Student: The target is the oxalurate catabolism protein HpxZ.

Target sequence: MSCTDLPVQSPLAKRKNPMVHTEINAPEVLQEMQAAFFRYEKALVENDVHVLDELFWNSVHTLRYGVAENLYGYAAIAEFRASRPAPALNRELVNTTITTYGQSFATANTEFRREQVHGRQSQTWIRTPEGWRIVAAHVSLMPTAT

Starting minibinder sequence: NYISPDELRRRVRAADKAIKKGEDVMKELAFLLVYVENKLEAGPGGPEAEDLREILFAILSLLSAMLN

Tutor: All structures and binding effects discussed here are computed predictions, not experimental measurements.

Student: What happens with A to P at position 65 of the binder?

Tutor: Predicted affinity increases, and this variant becomes the reference, the design that later replacements build on and are compared with. In helix 3, proline keeps alanine's contact with target R84 and adds F80, while its backbone hydrogen bond moves from target R84 to R81. The compact ring probably fills this spot better.

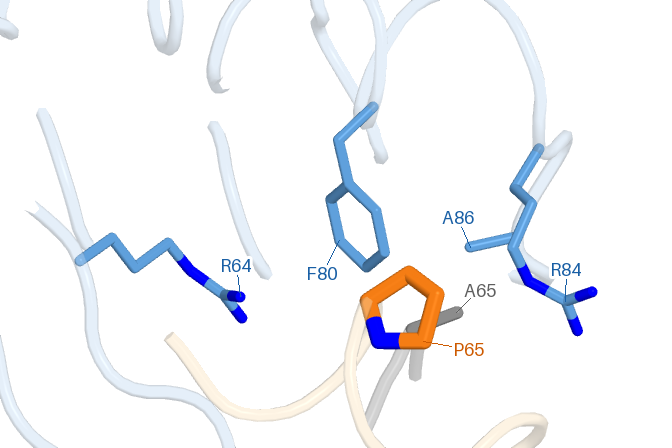
A to P at position 65, with the old side chain gray, the new one orange and target R64, F80, R84 and A86 blue. Dashes in these pictures mark polar contacts in a single prediction; the discussion ignores those that don't recur across predictions.

Student: And V to Y at position 34?

Tutor: Predicted binding is about the same, so valine stays. From helix 2, valine touches target Q116 and T144, whereas tyrosine touches T144 and T146, apparently an even trade.

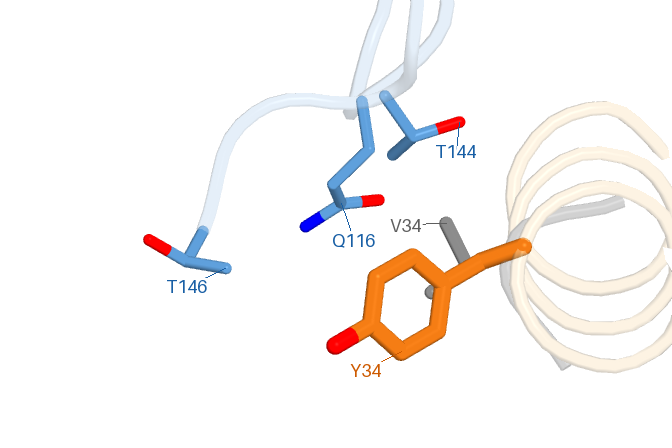
V to Y at position 34, beside target Q116, T144 and T146.

Student: What about A to L at position 30?

Tutor: That is a predicted loss. This helix 2 alanine only grazes target E115, Q116 and V117, while leucine rests against R114 and V117. Closer contact does not help, perhaps because the gap suits a small side chain.

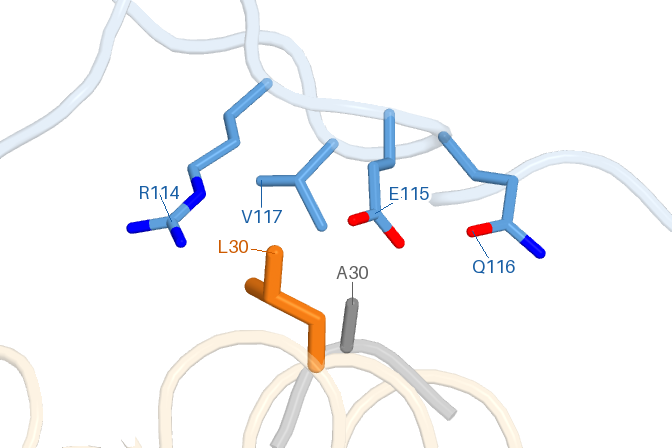
A to L at position 30, facing target R114, E115, Q116 and V117.

Student: How does S to R at position 64 fare?

Tutor: Predicted binding is far weaker. The helix 3 serine hydrogen bonds to target E69 and the V67 backbone, and through its own backbone to target R64. The variant cannot be placed reliably, so its contacts are unknown, but arginine may be too long for this polar niche.

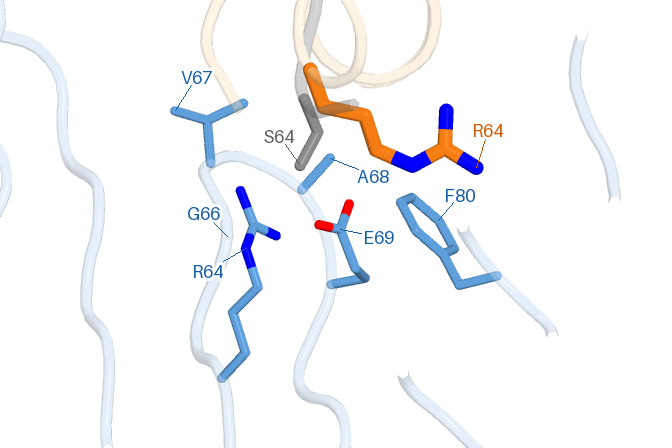
S to R at position 64, among target R64, V67 and E69.

Student: What does F to W at position 57 do?

Tutor: Predicted affinity hardly moves, and phenylalanine remains. Either ring lies against target A68 from helix 3, while contacts elsewhere are both gained and lost.

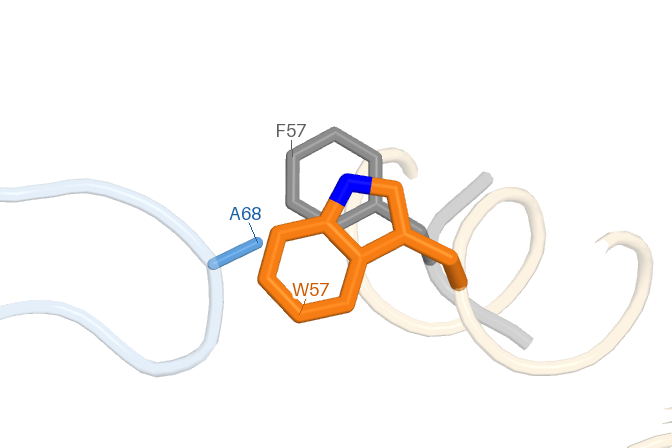
F to W at position 57, next to target A68.

Student: Suppose D to N at position 16 comes with L to N at position 67?

Tutor: Predicted affinity decreases. Position 16, in helix 1, makes no lasting target contact either way. In the binder's tail, leucine nestles against target V67, F112 and L141, and its backbone bonds to R91. Asparagine retains only F112. Lost hydrophobic contact is the likelier cause, though neither replacement is tested alone.

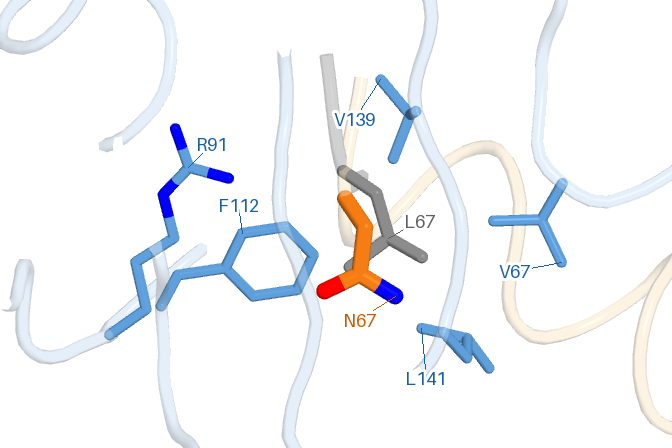
L to N at position 67, with target V67, R91, F112 and L141.

Student: And M to I at position 66?

Tutor: There is no clear predicted change, so methionine stays. At the end of helix 3, it touches target P87 and L89, while isoleucine only skims L89 and nearby residues. Contacts also shift elsewhere, leaving no simple explanation for the tolerance.

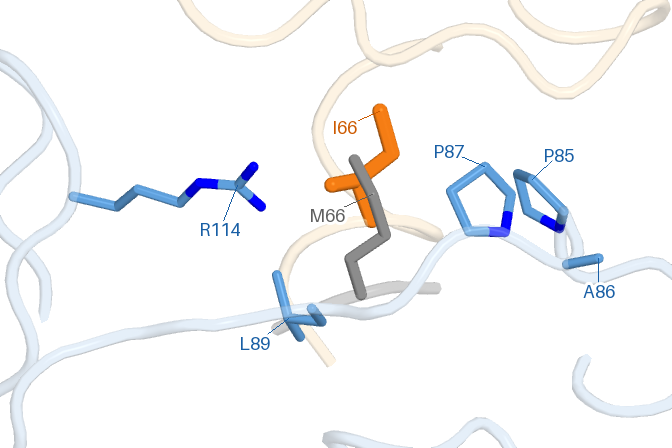
M to I at position 66, near target P85, P87, L89 and R114.

Student: What comes of N to G at position 68?

Tutor: A predicted gain, and glycine joins P65 in the reference. At the binder's C-terminus, asparagine contacts target Q121 and V139, hydrogen bonds to Q123, and makes backbone bonds to R64 and R81. Glycine makes only backbone bonds, to target Y40 and R81. Removing the side chain may let the chain end settle more comfortably.

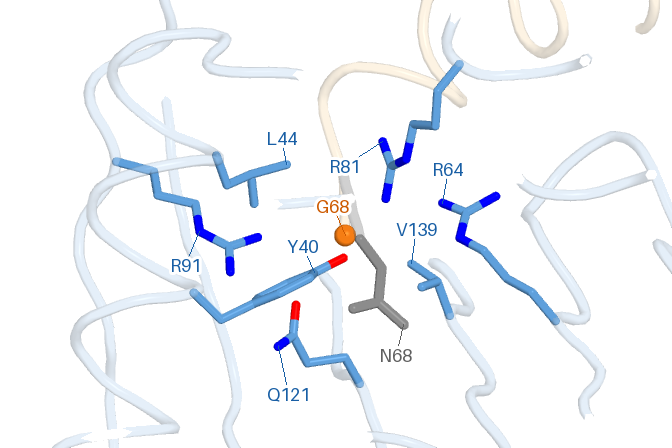
N to G at position 68, among target Y40, R64, R81, Q121 and V139.

Student: How about L to R at position 67?

Tutor: Predicted affinity decreases sharply, with no dependable bound arrangement to inspect. Leucine's partners, target V67, F112 and L141, are nonpolar and would offer a charge little compensation. Together with the asparagine variant, this suggests a need for a hydrophobic side chain.

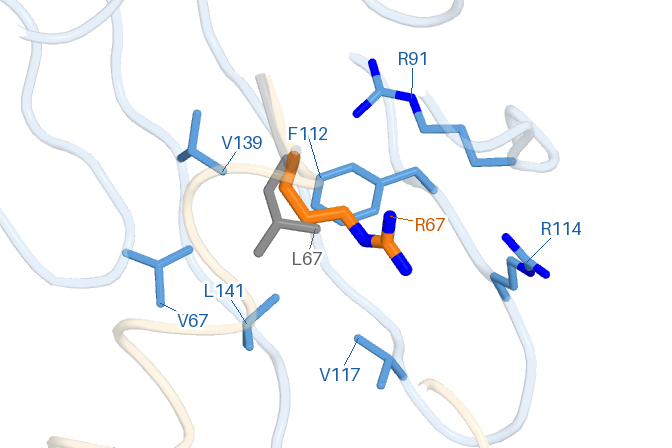
L to R at position 67, with target V67, F112, R114 and L141.

Student: And G to V at position 68?

Tutor: The predicted loss is large. Valine presses against target R64, Q121 and V139, and its backbone bonds to R64 and R81, giving up Y40. Asparagine also touches target Q121 and V139, so bulk in that direction may displace the chain end.

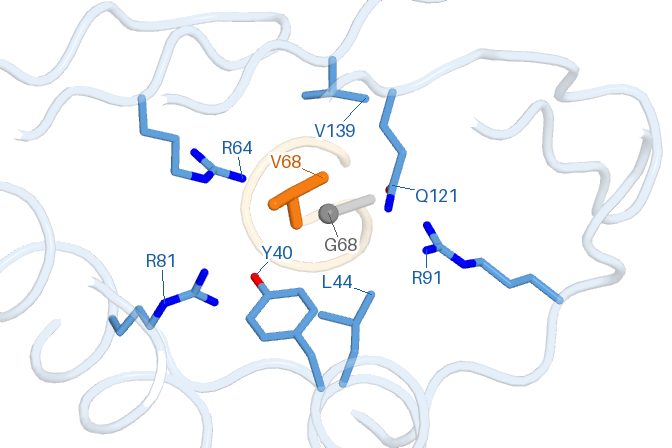
G to V at position 68, amid target Y40, R64, Q121 and V139.

Student: What about M to E at position 26 with G to M at position 68?

Tutor: Predicted binding is much weaker. In helix 2, glutamate forms a salt bridge with target R114 but loses methionine's contacts with L89 and V117. Binder D24 loses its own bridge to that arginine, and binder E37 its bonds to target T144. The new terminal methionine touches target R64, F80 and R81, keeping the backbone bond to Y40 but not R81. Either replacement could be responsible.

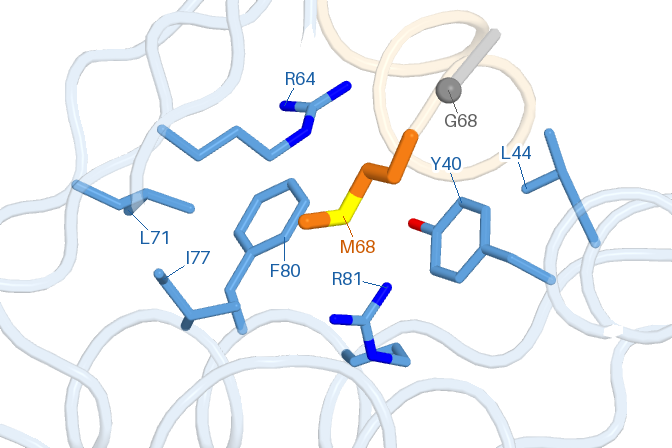
G to M at position 68, beside target Y40, R64, F80 and R81.

Student: And L to M at position 33 with S to N at position 64?

Tutor: This pair brings a large predicted loss and no trustworthy placement. In the reference, L33 in helix 2 touches target T144, and S64 bonds to target R64 and E69. Given the arginine variant, crowding at binder position 64 is plausible, but the methionine may contribute.

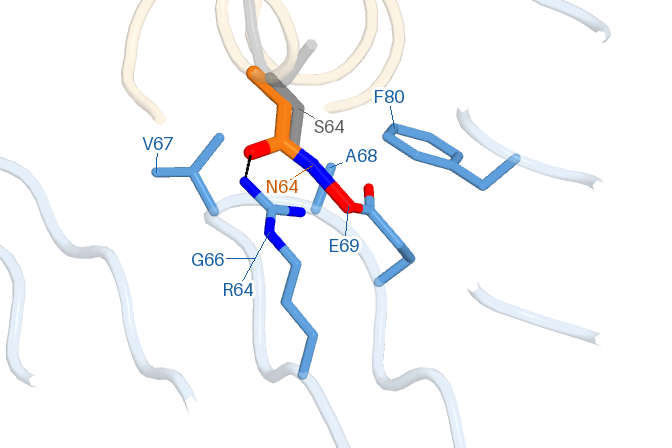
S to N at position 64, near target R64, V67 and E69.

Student: What does E to K at position 23 do?

Tutor: Predicted binding is essentially unchanged, and the reference stands. Either loop residue merely brushes target P87, which is probably why reversing the charge matters little.

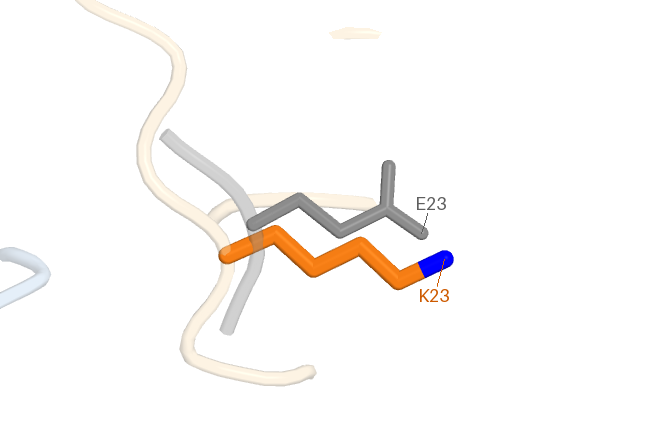
E to K at position 23, with no target residue close enough to show.

Student: How does M to W at position 26 fare with G to F at position 68?

Tutor: Predicted affinity stays about level, so neither is kept. Tryptophan retains target R114 and V117, trades L89 for E115, and hydrogen bonds to the R114 backbone. Phenylalanine keeps the backbone bond to target Y40 and reaches F56, R64, L71, I77, F80 and R81. A large terminal residue can apparently fit when directed away from target Q121 and V139, although one replacement could be offsetting the other.

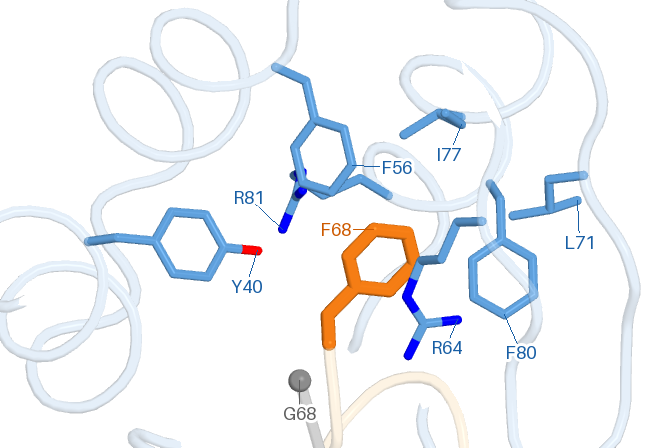
G to F at position 68, among target Y40, F56, L71, I77 and F80.

Student: And K to H at position 27?

Tutor: No appreciable predicted change follows. Lysine leans on target E115 from helix 2, whereas histidine scarcely reaches it, suggesting that this contact contributes little.

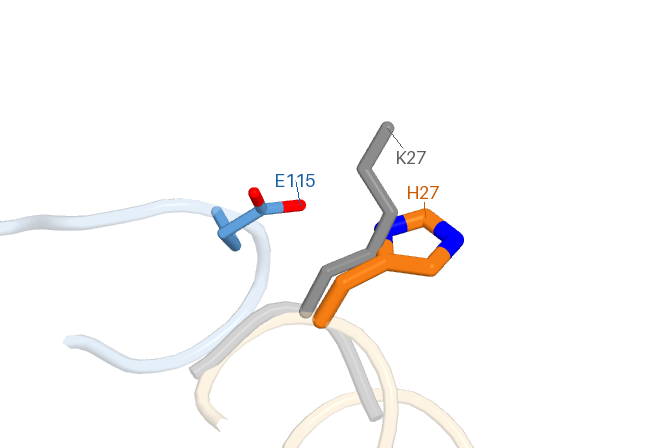
K to H at position 27, beside target E115.

Student: What about K to S at position 27 with N to S at position 38?

Tutor: Predicted binding is similar, and neither carries forward. Binder S27 hydrogen bonds to target E115 in place of lysine's contact. Position 38, also in helix 2, has no persistent partner in either version.

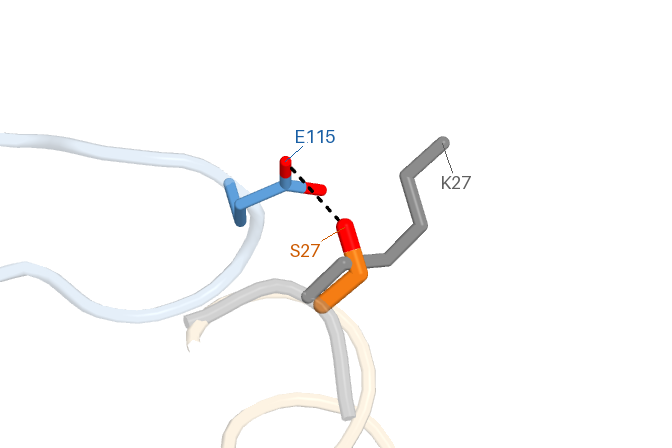
K to S at position 27, facing target E115.

Student: What happens with P to W at position 65?

Tutor: Predicted affinity decreases greatly. Tryptophan still touches target F80 but swaps side-chain contact with R84 for P85, and its backbone bond moves from R81 to R84. Binder L67 also loses contact with target V67. The bulky ring probably disturbs a region where alanine and proline both fit.

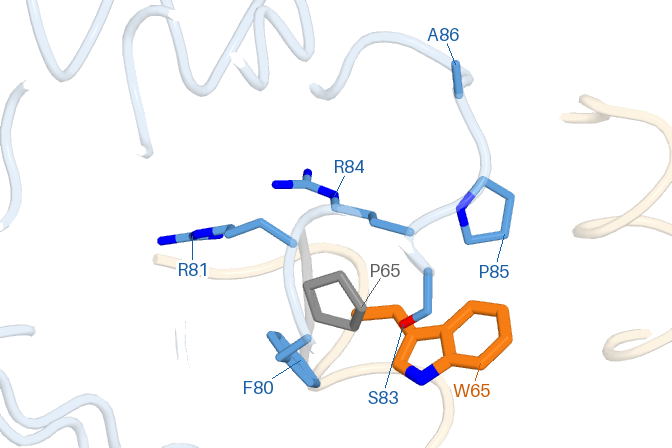
P to W at position 65, with target F80, R81, R84 and P85.

Student: And M to F at position 26 with L to M at position 63?

Tutor: Predicted binding is stronger, and both enter the reference. Phenylalanine keeps target R114 and V117 and exchanges L89 for E115. In helix 3, methionine lightly contacts target V117, where leucine has no steady partner. Binder S64 and P65 lose backbone bonds to the target. An aromatic face may suit target R114, but the credit cannot be divided between the replacements.

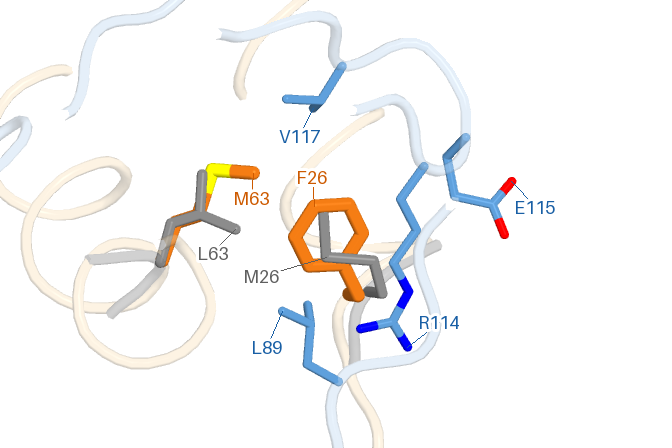
M to F at position 26 and L to M at position 63, near target L89, R114, E115 and V117.

Student: What about K to A at position 27?

Tutor: Predicted affinity holds steady, so lysine remains. Alanine still touches target E115, and, as with histidine and serine, lysine's charge appears dispensable.

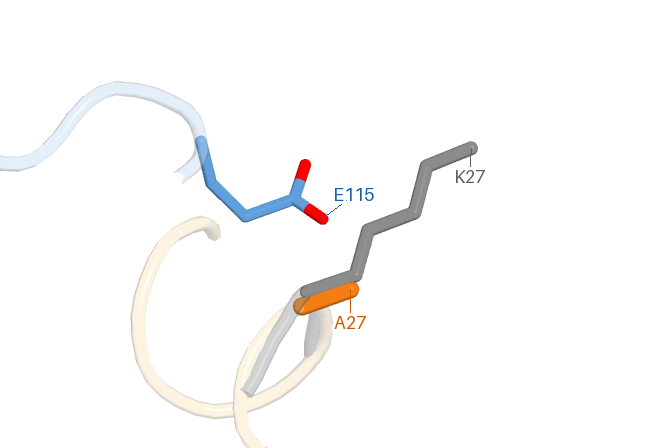
K to A at position 27, next to target E115.

Student: Which design is best overall?

Tutor: The one carrying F26, M63, P65 and G68. Its predicted binding is far stronger than the starting design's, and its interface is modelled with confidence.

Final sequence: NYISPDELRRRVRAADKAIKKGEDVFKELAFLLVYVENKLEAGPGGPEAEDLREILFAILSLMSPMLG

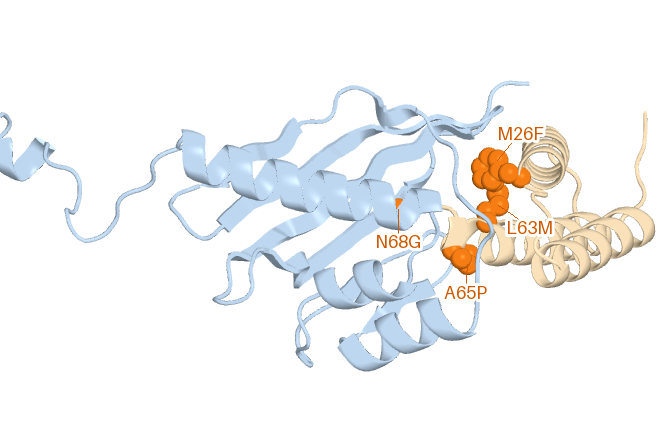
The final complex, with the target pale blue, the binder pale orange and side chains that differ from the start as orange spheres.

Student: So what does this target want from a binder?

Tutor: The predictions favor a closely fitted C-terminal end: a small polar serine at position 64 for target E69, a compact proline at 65 against target F80 and R84, a hydrophobic leucine at 67 against target V67, F112 and L141, and glycine at 68, its backbone bonded to target Y40 and R81.

They also favor a small residue at position 30, and phenylalanine at 26, against target R114 and V117, paired with methionine at 63. Binder D24 and E37 supply polar links to target R114 and T144, though neither is varied. Positions 23, 27, 34, 57 and 66 tolerate the replacements tried.

The predictions argue against enlarging position 64, a polar or charged residue at 67, leucine at 30, tryptophan at 65, valine at 68, and glutamate at 26 combined with methionine at 68.